# Reading a minibinder's interface with lumazine synthase

Our starting design was a 66-residue minibinder that laid two helices against a largely helix-and-loop surface of its target, bacterial 6,7-dimethyl-8-ribityllumazine synthase. All the structures here, and every gain, loss or tie, were computed rather than measured.

The target sequence: MTEQVTNSTETAGARIALVTASFNEPVTGLLLEGCRATLLEKGLRQSDLEEYRVPGAWELPLACQKLVNTGRYAAVIALGAVIRGETAHFDFISAECARGLQQVSLDSGVPVAFGVLTTENGEQAMDRADPARKNKGREVALAALAMVALNEEIADVS

The starting binder: GLPPKDRKAADKYLARAREYLEAYRRSGARDETAYDNVLMDLNFLESAYGVKEEVAELRRRLREAS

In silico complex, binder last:
């Protein structure tokens, strides 16, 4: 007996890791809020979301690498904020974070969604993260889901 | 008056700013991260949502806690 599945979600059964930097918590908390809300709206259950915390954006690539290497996740979402003027190392942290996250994804084949804001000031970061305004957390969540769906589509081609 | 959606967001961020302020106060005015978090929420409430009176009150309380 075959059960008809007319509403199979592109993310059915997908487990997603959310890794959020604690530094700039007012911003990263909003990113997480928008991201989580979007994933739940798109059909994931709270139990499909596993949430992790790191001190700052610098720690995101290693944490994401460890998570993709578990083989447990269909995607990993990295959430962080680097604001110019908070550290003399703004350009270095921003560049190394982005480079590292891209490398983790390319090396593993697991989507790593880039939710790390790099802005000139806190107001810009808050405006982009605010679910009532730019809601970048939503955009990052949708990108992760799109890559999960693409991976499933590509697997079916073979 | 703010539109209802913006008022709801502003009230949420006001509540969060109060929580950061309380964390700062409970630290004996030593938690510099909590202090910065209060200011970030208050600055945004004022600039993006035009919330002035509640922000002014929380700035007073922040100064008194310092």
């Amino acid at each position: 007996m075959t059960e008809q599945v007319t509403n199979s979600t592109e993310t059915a059964g997908a487990r997603i890791a959310l890794v959020t930097a604690s530094f700039n918590e007012p911003v990263t908390g909003l990113l997480l809020e928008g991201c989580r809300a979007t994933l739940l709206e798109k059909g994931l259950r709270q139990s499909d979301l596993e949430e992790y915390r790191v001190p700052g954006a610098w720690e995101l690539p290693l944490a994401c690498q460890k998570l993709v290497n578990t083989g447990r996740y269909a995607a990993v979402i990295a959430l962080g904020a680097v604001i110019r003027g908070e550290t003399a190392h703004f350009d270095f942290i921003s560049a190394e974070c982005a480079r590292g996250l891209q490398q983790v994804s390319l090396d593993s084949g697991v989507p790593v969604a880039f939710g790390v804001l790099t802005t000139e000031n806190g107001e810009q970061a808050m405006d982009r993260a605010d679910p009532a305004r730019k809601n970048k957390g939503r955009e990052v969540a949708l990108a992760a889901l799109a890559m999960v769906a693409l991976n499933e589509e590509i697997a079916d081609v073979s | 008056g703010l539109p209802p959606k913006d008022r709801k967001a502003a009230d949420k961020y006001l509540a969060r700013a109060r929580e950061y302020l309380e964390a700062y106060r409970r630290s004996g005015a030593r938690d510099e991260t909590a202090y910065d978090n209060v200011l970030m929420d208050l600055n945004f409430l004022e600039s993006a949502y035009g919330v002035k009176e509640e922000v002014a009150e929380l700035r007073r309380r922040l100064r008194e806690a310092s």

On the binder's first helix, Lys12 formed a salt bridge with target Glu33, Tyr13 lay against target Leu30 and Asp130, and Arg16 and Tyr20 met target Pro26. On its second helix, Asn37 and Met40 also touched that proline, Met40 and Phe44 rested on target Met126, and Tyr49 reached target Asp130 and Arg133.

## 1. Threonine 33 to glutamine, phenylalanine 44 to tyrosine

The design with threonine 33 to glutamine and phenylalanine 44 to tyrosine was predicted to bind far better than the start. Both sat on the second helix. Thr33 had no steady partner, whereas Gln33 hydrogen-bonded to the backbone of target Ser22.

Tyr44 kept the ring against target Met126, Asp127 and Asp130 and added a hydrogen bond to Asp130. It no longer touched target Arg133, which now bonded to the backbone of binder Ala48. This comparison could not divide the credit, and both changes went into the working design.

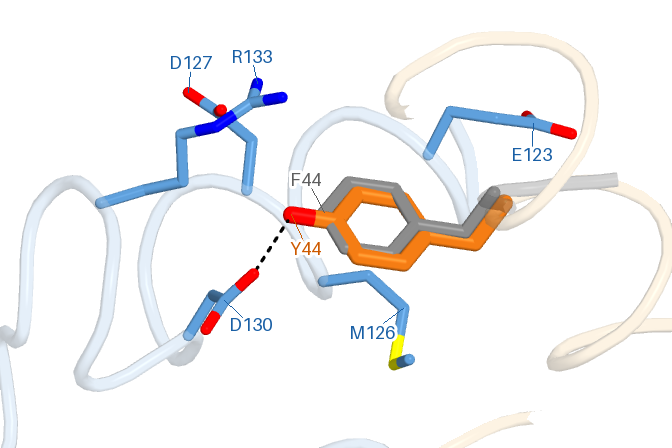
Phenylalanine 44 to tyrosine near target Met126, Asp127, Asp130 and Arg133, with the old side chain gray, the new one orange and target residues blue. Only one of the repeated predictions is pictured each time, with dashes for its possible hydrogen bonds; only those that persist from model to model count as bonds in the text.

## 2. Methionine 40 to threonine, tyrosine 44 to asparagine

For methionine 40 to threonine with tyrosine 44 to asparagine, the binding prediction was strongly unfavorable. Met40 had covered target Pro26 and Met126, and Tyr44 had spanned target Met126 to Asp130. The new binder could not be placed reliably, so we can only infer that two short polar side chains were poor replacements for that broad surface.

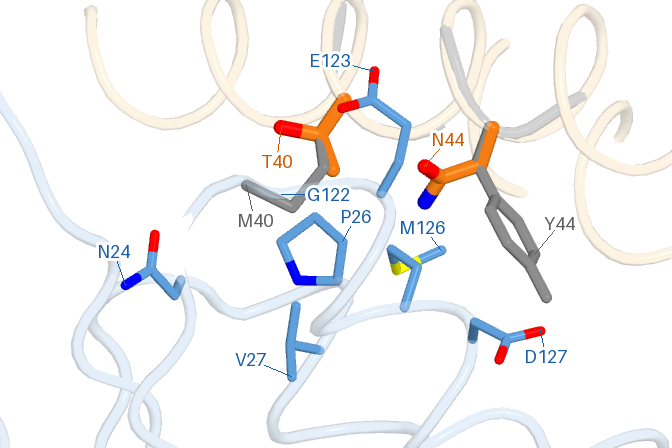
Methionine 40 to threonine and tyrosine 44 to asparagine, overlaid on the earlier design's pose, near target Pro26, Met126 and Asp127.

## 3. Arginine 16 to valine

For the binder carrying arginine 16 to valine, predicted association was weaker than for the working design. From the first helix, Arg16 had leaned on target Pro26 and hydrogen-bonded to its backbone. Val16 made no lasting contact. Its short reach may have mattered, as may the poor fit of a beta-branched residue in a helix.

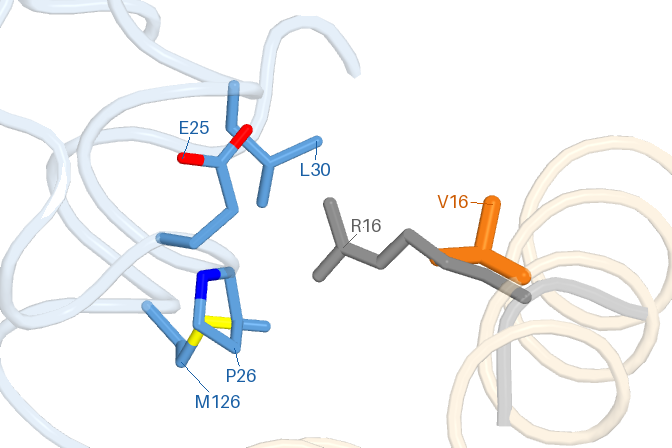
Arginine 16 to valine, with target Glu25, Pro26 and Leu30.

## 4. Tyrosine 44 to phenylalanine

With tyrosine 44 to phenylalanine, predicted affinity went sharply down. The ring still lay on the same target patch, but the hydrogen bond to target Asp130 vanished, as did the one between binder Ala48 and target Arg133. Because Gln33 stayed, this comparison isolated the tyrosine's hydroxyl, a natural hydrogen-bond donor for a carboxylate. The working design kept Tyr44.

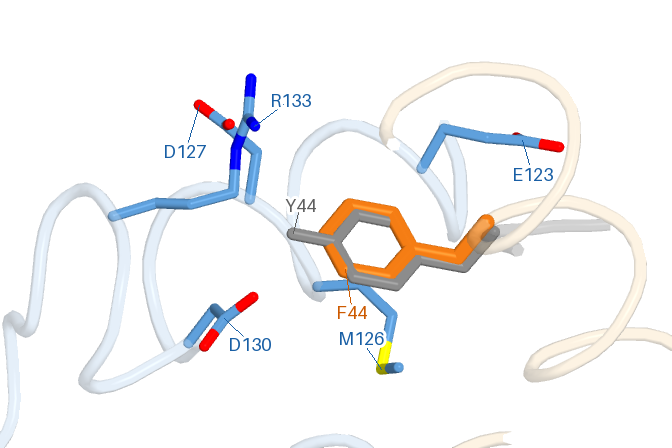
Tyrosine 44 to phenylalanine, with target Met126, Asp130 and Arg133.

## 5. Tyrosine 44 to leucine

Changing tyrosine 44 to leucine badly hurt computed binding. No trustworthy arrangement of the complex emerged, leaving no new contacts to inspect. Leucine has neither the flat ring that had covered target Met126 and Asp127 nor a donor for target Asp130, so hydrophobicity alone was apparently not enough.

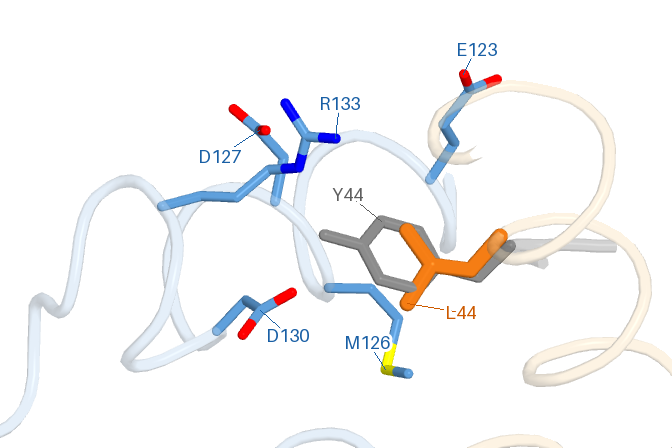
Tyrosine 44 to leucine, with target Met126, Asp127 and Asp130.

## 6. Aspartate 41 to tyrosine

With aspartate 41 to tyrosine, the modelled interface bound better. Asp41, on the second helix, had only grazed target Pro26 and Met126, while Tyr41 settled against both. An aromatic ring probably suited those nonpolar side chains better than a short, charged group.

Meanwhile, binder Arg16 and Tyr20 left target Pro26, and Arg16 took up a salt bridge with target Glu33. This became the working design, carrying Gln33, Tyr41 and Tyr44.

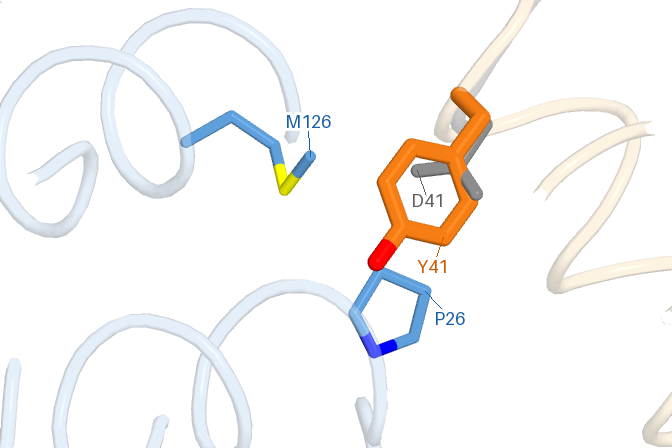
Aspartate 41 to tyrosine, beside target Pro26 and Met126.

## 7. Tyrosine 35 to arginine

The tyrosine 35 to arginine design was predicted to bind about as well as the working design. Neither residue at this second-helix position engaged the target steadily, which plausibly explains why such different chemistry was tolerated. The change was not carried forward.

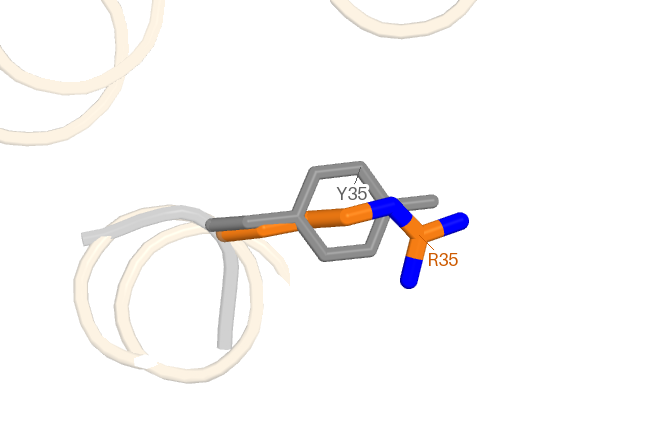
Tyrosine 35 to arginine, with no target residue near enough to draw.

## 8. Lysine 12 to asparagine, asparagine 43 to tyrosine

For lysine 12 to asparagine with asparagine 43 to tyrosine, the computed verdict was strongly unfavorable. Asn12 lost the salt bridge to target Glu33. On the second helix, Asn43 had touched only target Glu123, while Tyr43 also covered target Met126 and Asp127, hydrogen-bonding to the latter.

Binder Arg16 and Tyr41 gained polar contacts with target Glu25, and binder Gln33 met target Phe23. The lost salt bridge may have outweighed these additions, although either change could have been responsible.

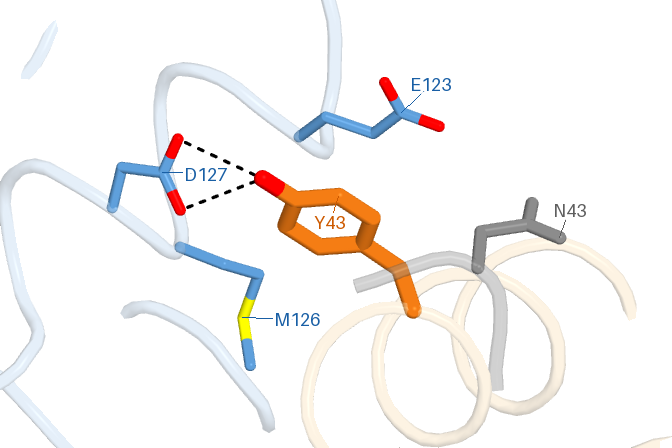
Asparagine 43 to tyrosine, beside target Glu123, Met126 and Asp127.

## 9. Lysine 12 to tyrosine

For the binder carrying lysine 12 to tyrosine, predicted association was less favorable than for the working design. Tyr12 still lay against target Glu33, but a hydrogen bond replaced the salt bridge. Binder Arg16 and Tyr20 also gained contacts with target Glu25. This single change suggested that Glu33 was better served by a positive charge at position 12 than by a neutral donor.

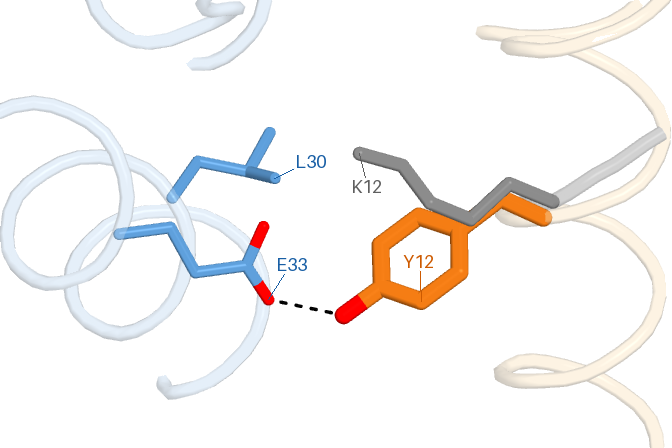
Lysine 12 to tyrosine, beside target Leu30 and Glu33.

## 10. Tyrosine 44 to methionine

With tyrosine 44 to methionine, computed affinity fell steeply. Met44 held on to target Met126 but let go of Asp127 and Asp130, while binder Ala48 came to rest against target Arg133. A flexible, nonpolar chain seemingly satisfied only the greasy part of a patch that is also acidic.

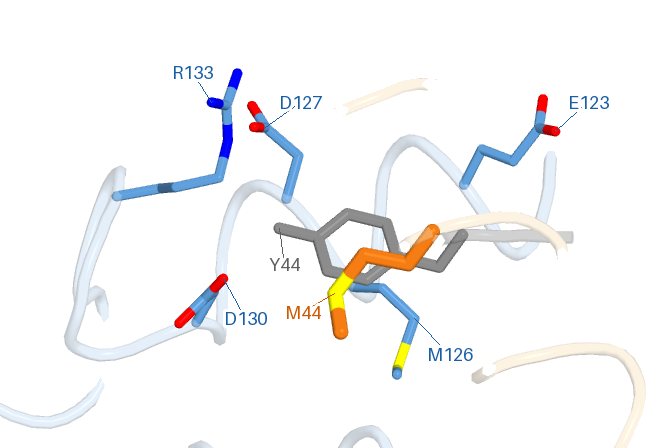
Tyrosine 44 to methionine, with target Met126, Asp127 and Asp130.

## 11. Asparagine 37 to serine, tyrosine 41 to phenylalanine

Changing asparagine 37 to serine and tyrosine 41 to phenylalanine hurt predicted binding. Both second-helix positions kept their partners, with Ser37 on target Pro26 and Phe41 on target Pro26 and Met126. Elsewhere, binder Met40 lost that proline, binder Tyr20 settled against it and target Glu25, and binder Gln33 met target Phe23. This reshuffling did not clearly explain the result, and neither change could be singled out.

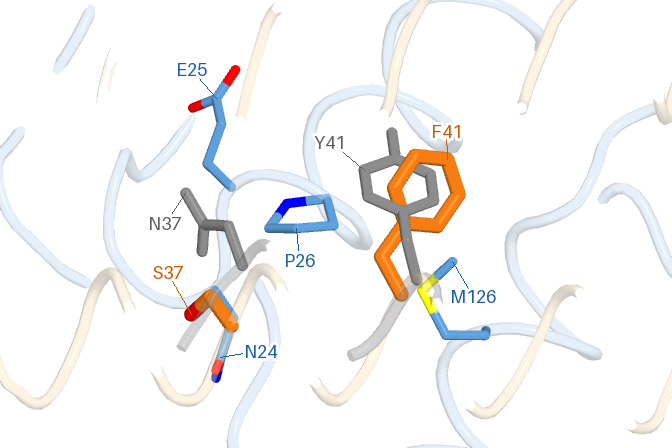
Asparagine 37 to serine and tyrosine 41 to phenylalanine, near target Glu25, Pro26 and Met126.

## 12. Lysine 5 to arginine, lysine 12 to phenylalanine

With lysine 5 to arginine and lysine 12 to phenylalanine, the modelled interface bound far worse. Position 5, early in the first helix, merely brushed target Ala132 either way. Phe12 lay against target Glu33 but could not pair with its charge, and binder Arg16 moved its salt bridge from there to target Glu25. Leaving Glu33 without a positive partner was the likelier cause, consistent with design 9, though the changes were not separated.

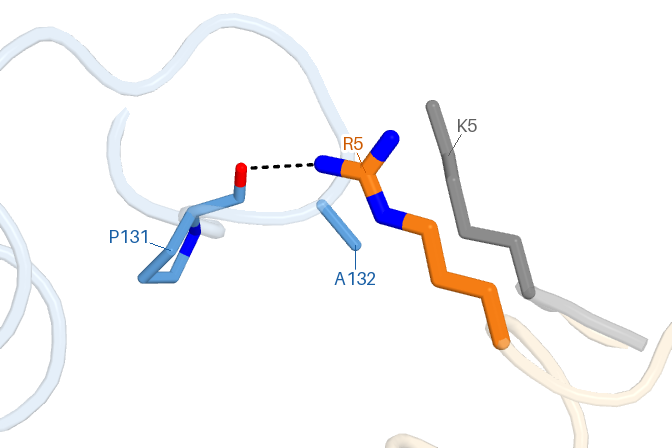
Lysine 5 to arginine, near target Pro131 and Ala132.

## 13. Tyrosine 13 to glutamine, tyrosine 44 to tryptophan

The design with tyrosine 13 to glutamine and tyrosine 44 to tryptophan was expected to bind far worse than the working design. Tyr13 had covered target Leu30 and hydrogen-bonded to target Asp130, but Gln13 scarcely reached either. Trp44 preserved the contacts of Tyr44, including a hydrogen bond to Asp130, and extended to target Glu123 and Arg133. Binder Gln33 also met target Phe23. The visible loss lay at position 13, but a cost from the bulkier tryptophan could not be excluded.

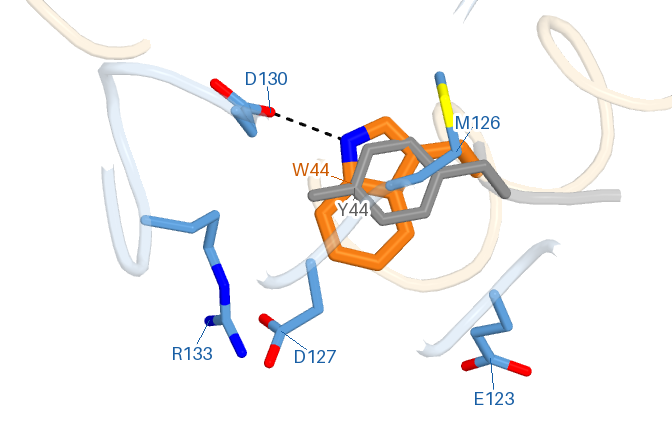
Tyrosine 44 to tryptophan, with target Glu123, Met126, Asp130 and Arg133.

## 14. Arginine 16 to alanine

For arginine 16 to alanine, the binding prediction was neutral. Ala16 gave up the salt bridge to target Glu33 and found no replacement, perhaps cheaply because binder Lys12 already served that glutamate.

Why had valine fared differently? In that earlier working design, Arg16 had been engaging target Pro26, and alanine also suits a helix better than valine. Either could explain the difference. Arg16 stayed.

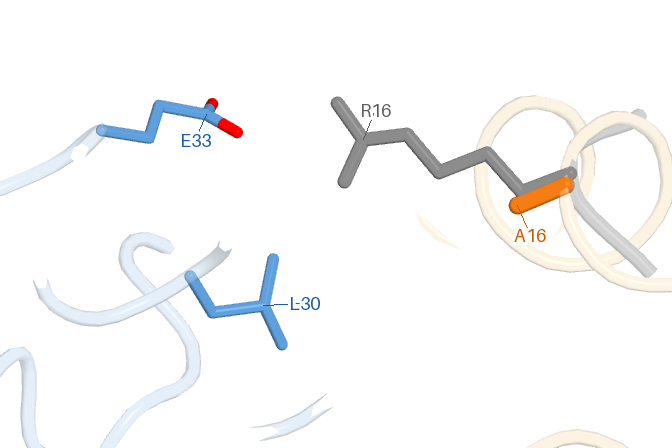
Arginine 16 to alanine, near target Leu30 and Glu33.

## 15. Methionine 40 to glycine

For the binder carrying methionine 40 to glycine, computed association was weaker than for the working design. Met40 had bridged target Pro26 and Met126, whereas Gly40 only skimmed Met126. Removing the side chain probably left nonpolar surface uncovered, and glycine's flexibility may also have loosened the second helix.

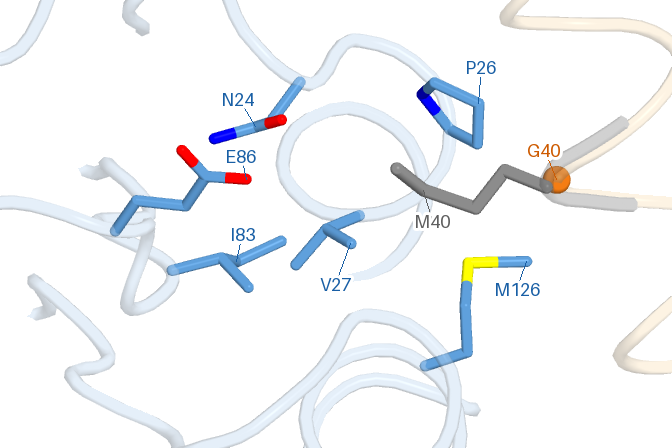
Methionine 40 to glycine, with target Pro26, Val27, Ile83 and Met126.

## 16. Tyrosine 13 to glutamine

With tyrosine 13 to glutamine alone, predicted affinity dropped sharply. Gln13 still hydrogen-bonded to target Asp130, but the ring's close fit against target Leu30 and Asp130 was gone. The hydrogen bond was apparently insufficient without that surface. This change could therefore have accounted for design 13, leaving tryptophan's own effect unresolved.

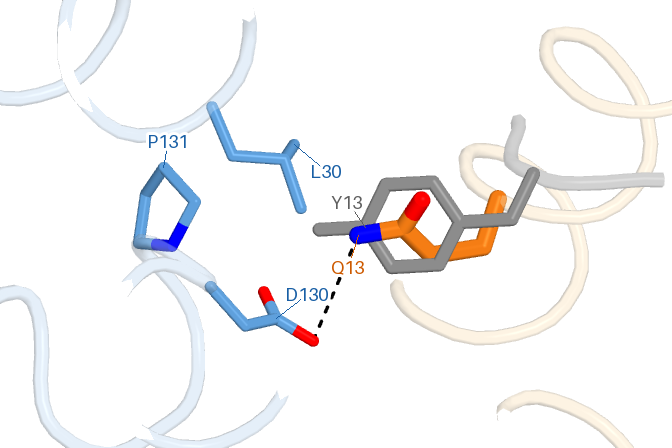
Tyrosine 13 to glutamine, with target Leu30, Asp130 and Pro131.

## 17. Arginine 16 to glutamate, alanine 48 to lysine

Changing arginine 16 to glutamate and alanine 48 to lysine hurt modelled binding. Glu16 lost the salt bridge to target Glu33 and had no steady partner. On the second helix, Ala48 had offered its backbone to target Arg133. Lys48 instead lay against target Asp127 and Arg133, bringing positive charges close together. Repulsion there was a plausible cause, though putting Glu16 near an acidic part of the target may also have contributed.

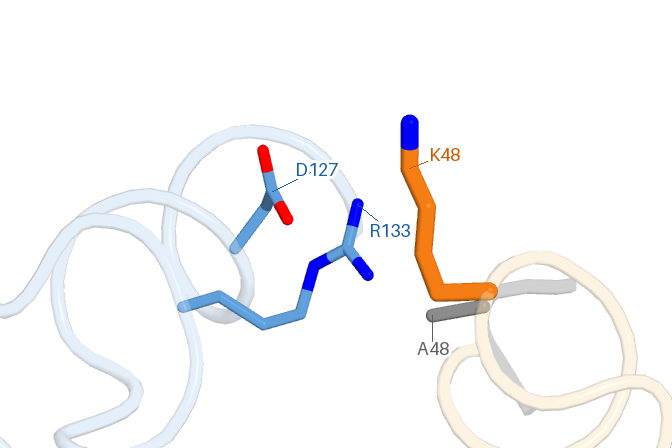
Alanine 48 to lysine, beside target Asp127 and Arg133.

## 18. Tyrosine 20 to phenylalanine

With tyrosine 20 to phenylalanine, the interface was predicted to bind about as well as before. Tyr20, on the first helix, had hydrogen-bonded to target Glu25, which Phe20 hardly reached. Unlike the hydroxyl at position 44, this one appeared dispensable. The working design stayed as it was.

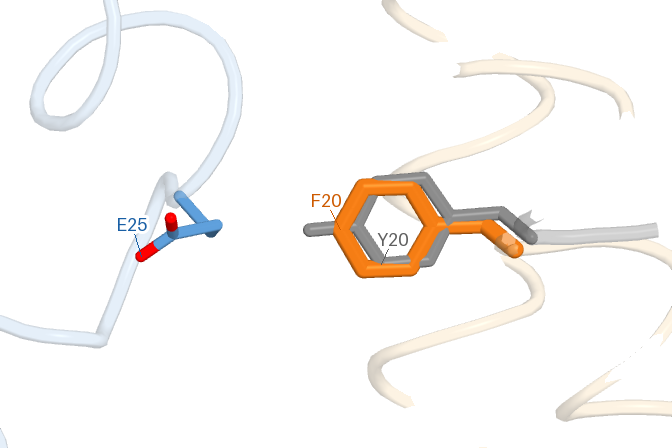
Tyrosine 20 to phenylalanine, beside target Glu25.

## What this target wants from a binder

The best overall was design 6, predicted to bind far better than the start, with a confidently modelled interface. It carried threonine 33 to glutamine, aspartate 41 to tyrosine and phenylalanine 44 to tyrosine.

Its sequence: GLPPKDRKAADKYLARAREYLEAYRRSGARDEQAYDNVLMYLNYLESAYGVKEEVAELRRRLREAS

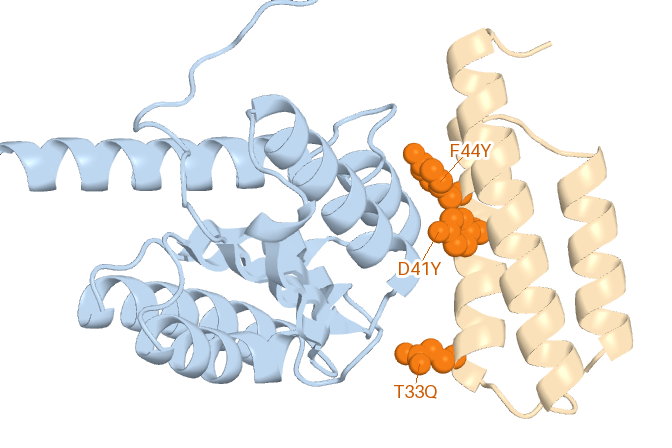
The whole final complex, with the target pale blue, the binder pale orange and the side chains that differ from the start as orange spheres.

The predictions favored tyrosines at binder positions 13 and 44, each combining a ring against the target with a hydrogen bond to target Asp130. Binder Tyr49 also bonded to that aspartate but was never varied. They also favored lysine at binder position 12, opposite target Glu33, and substantial, largely nonpolar side chains over target Pro26 and Met126, supplied here by binder Met40 and Tyr41.

The binder tolerated alanine at 16, phenylalanine at 20 and arginine at 35. Its Gln33 made no steady contact in the final complex, and its own value remained unknown.

The predictions argued against removing the ring at binder position 13, the hydroxyl at 44, the charge at 12 or the side chain at 40, and, more tentatively, against placing a positive charge beside target Arg133.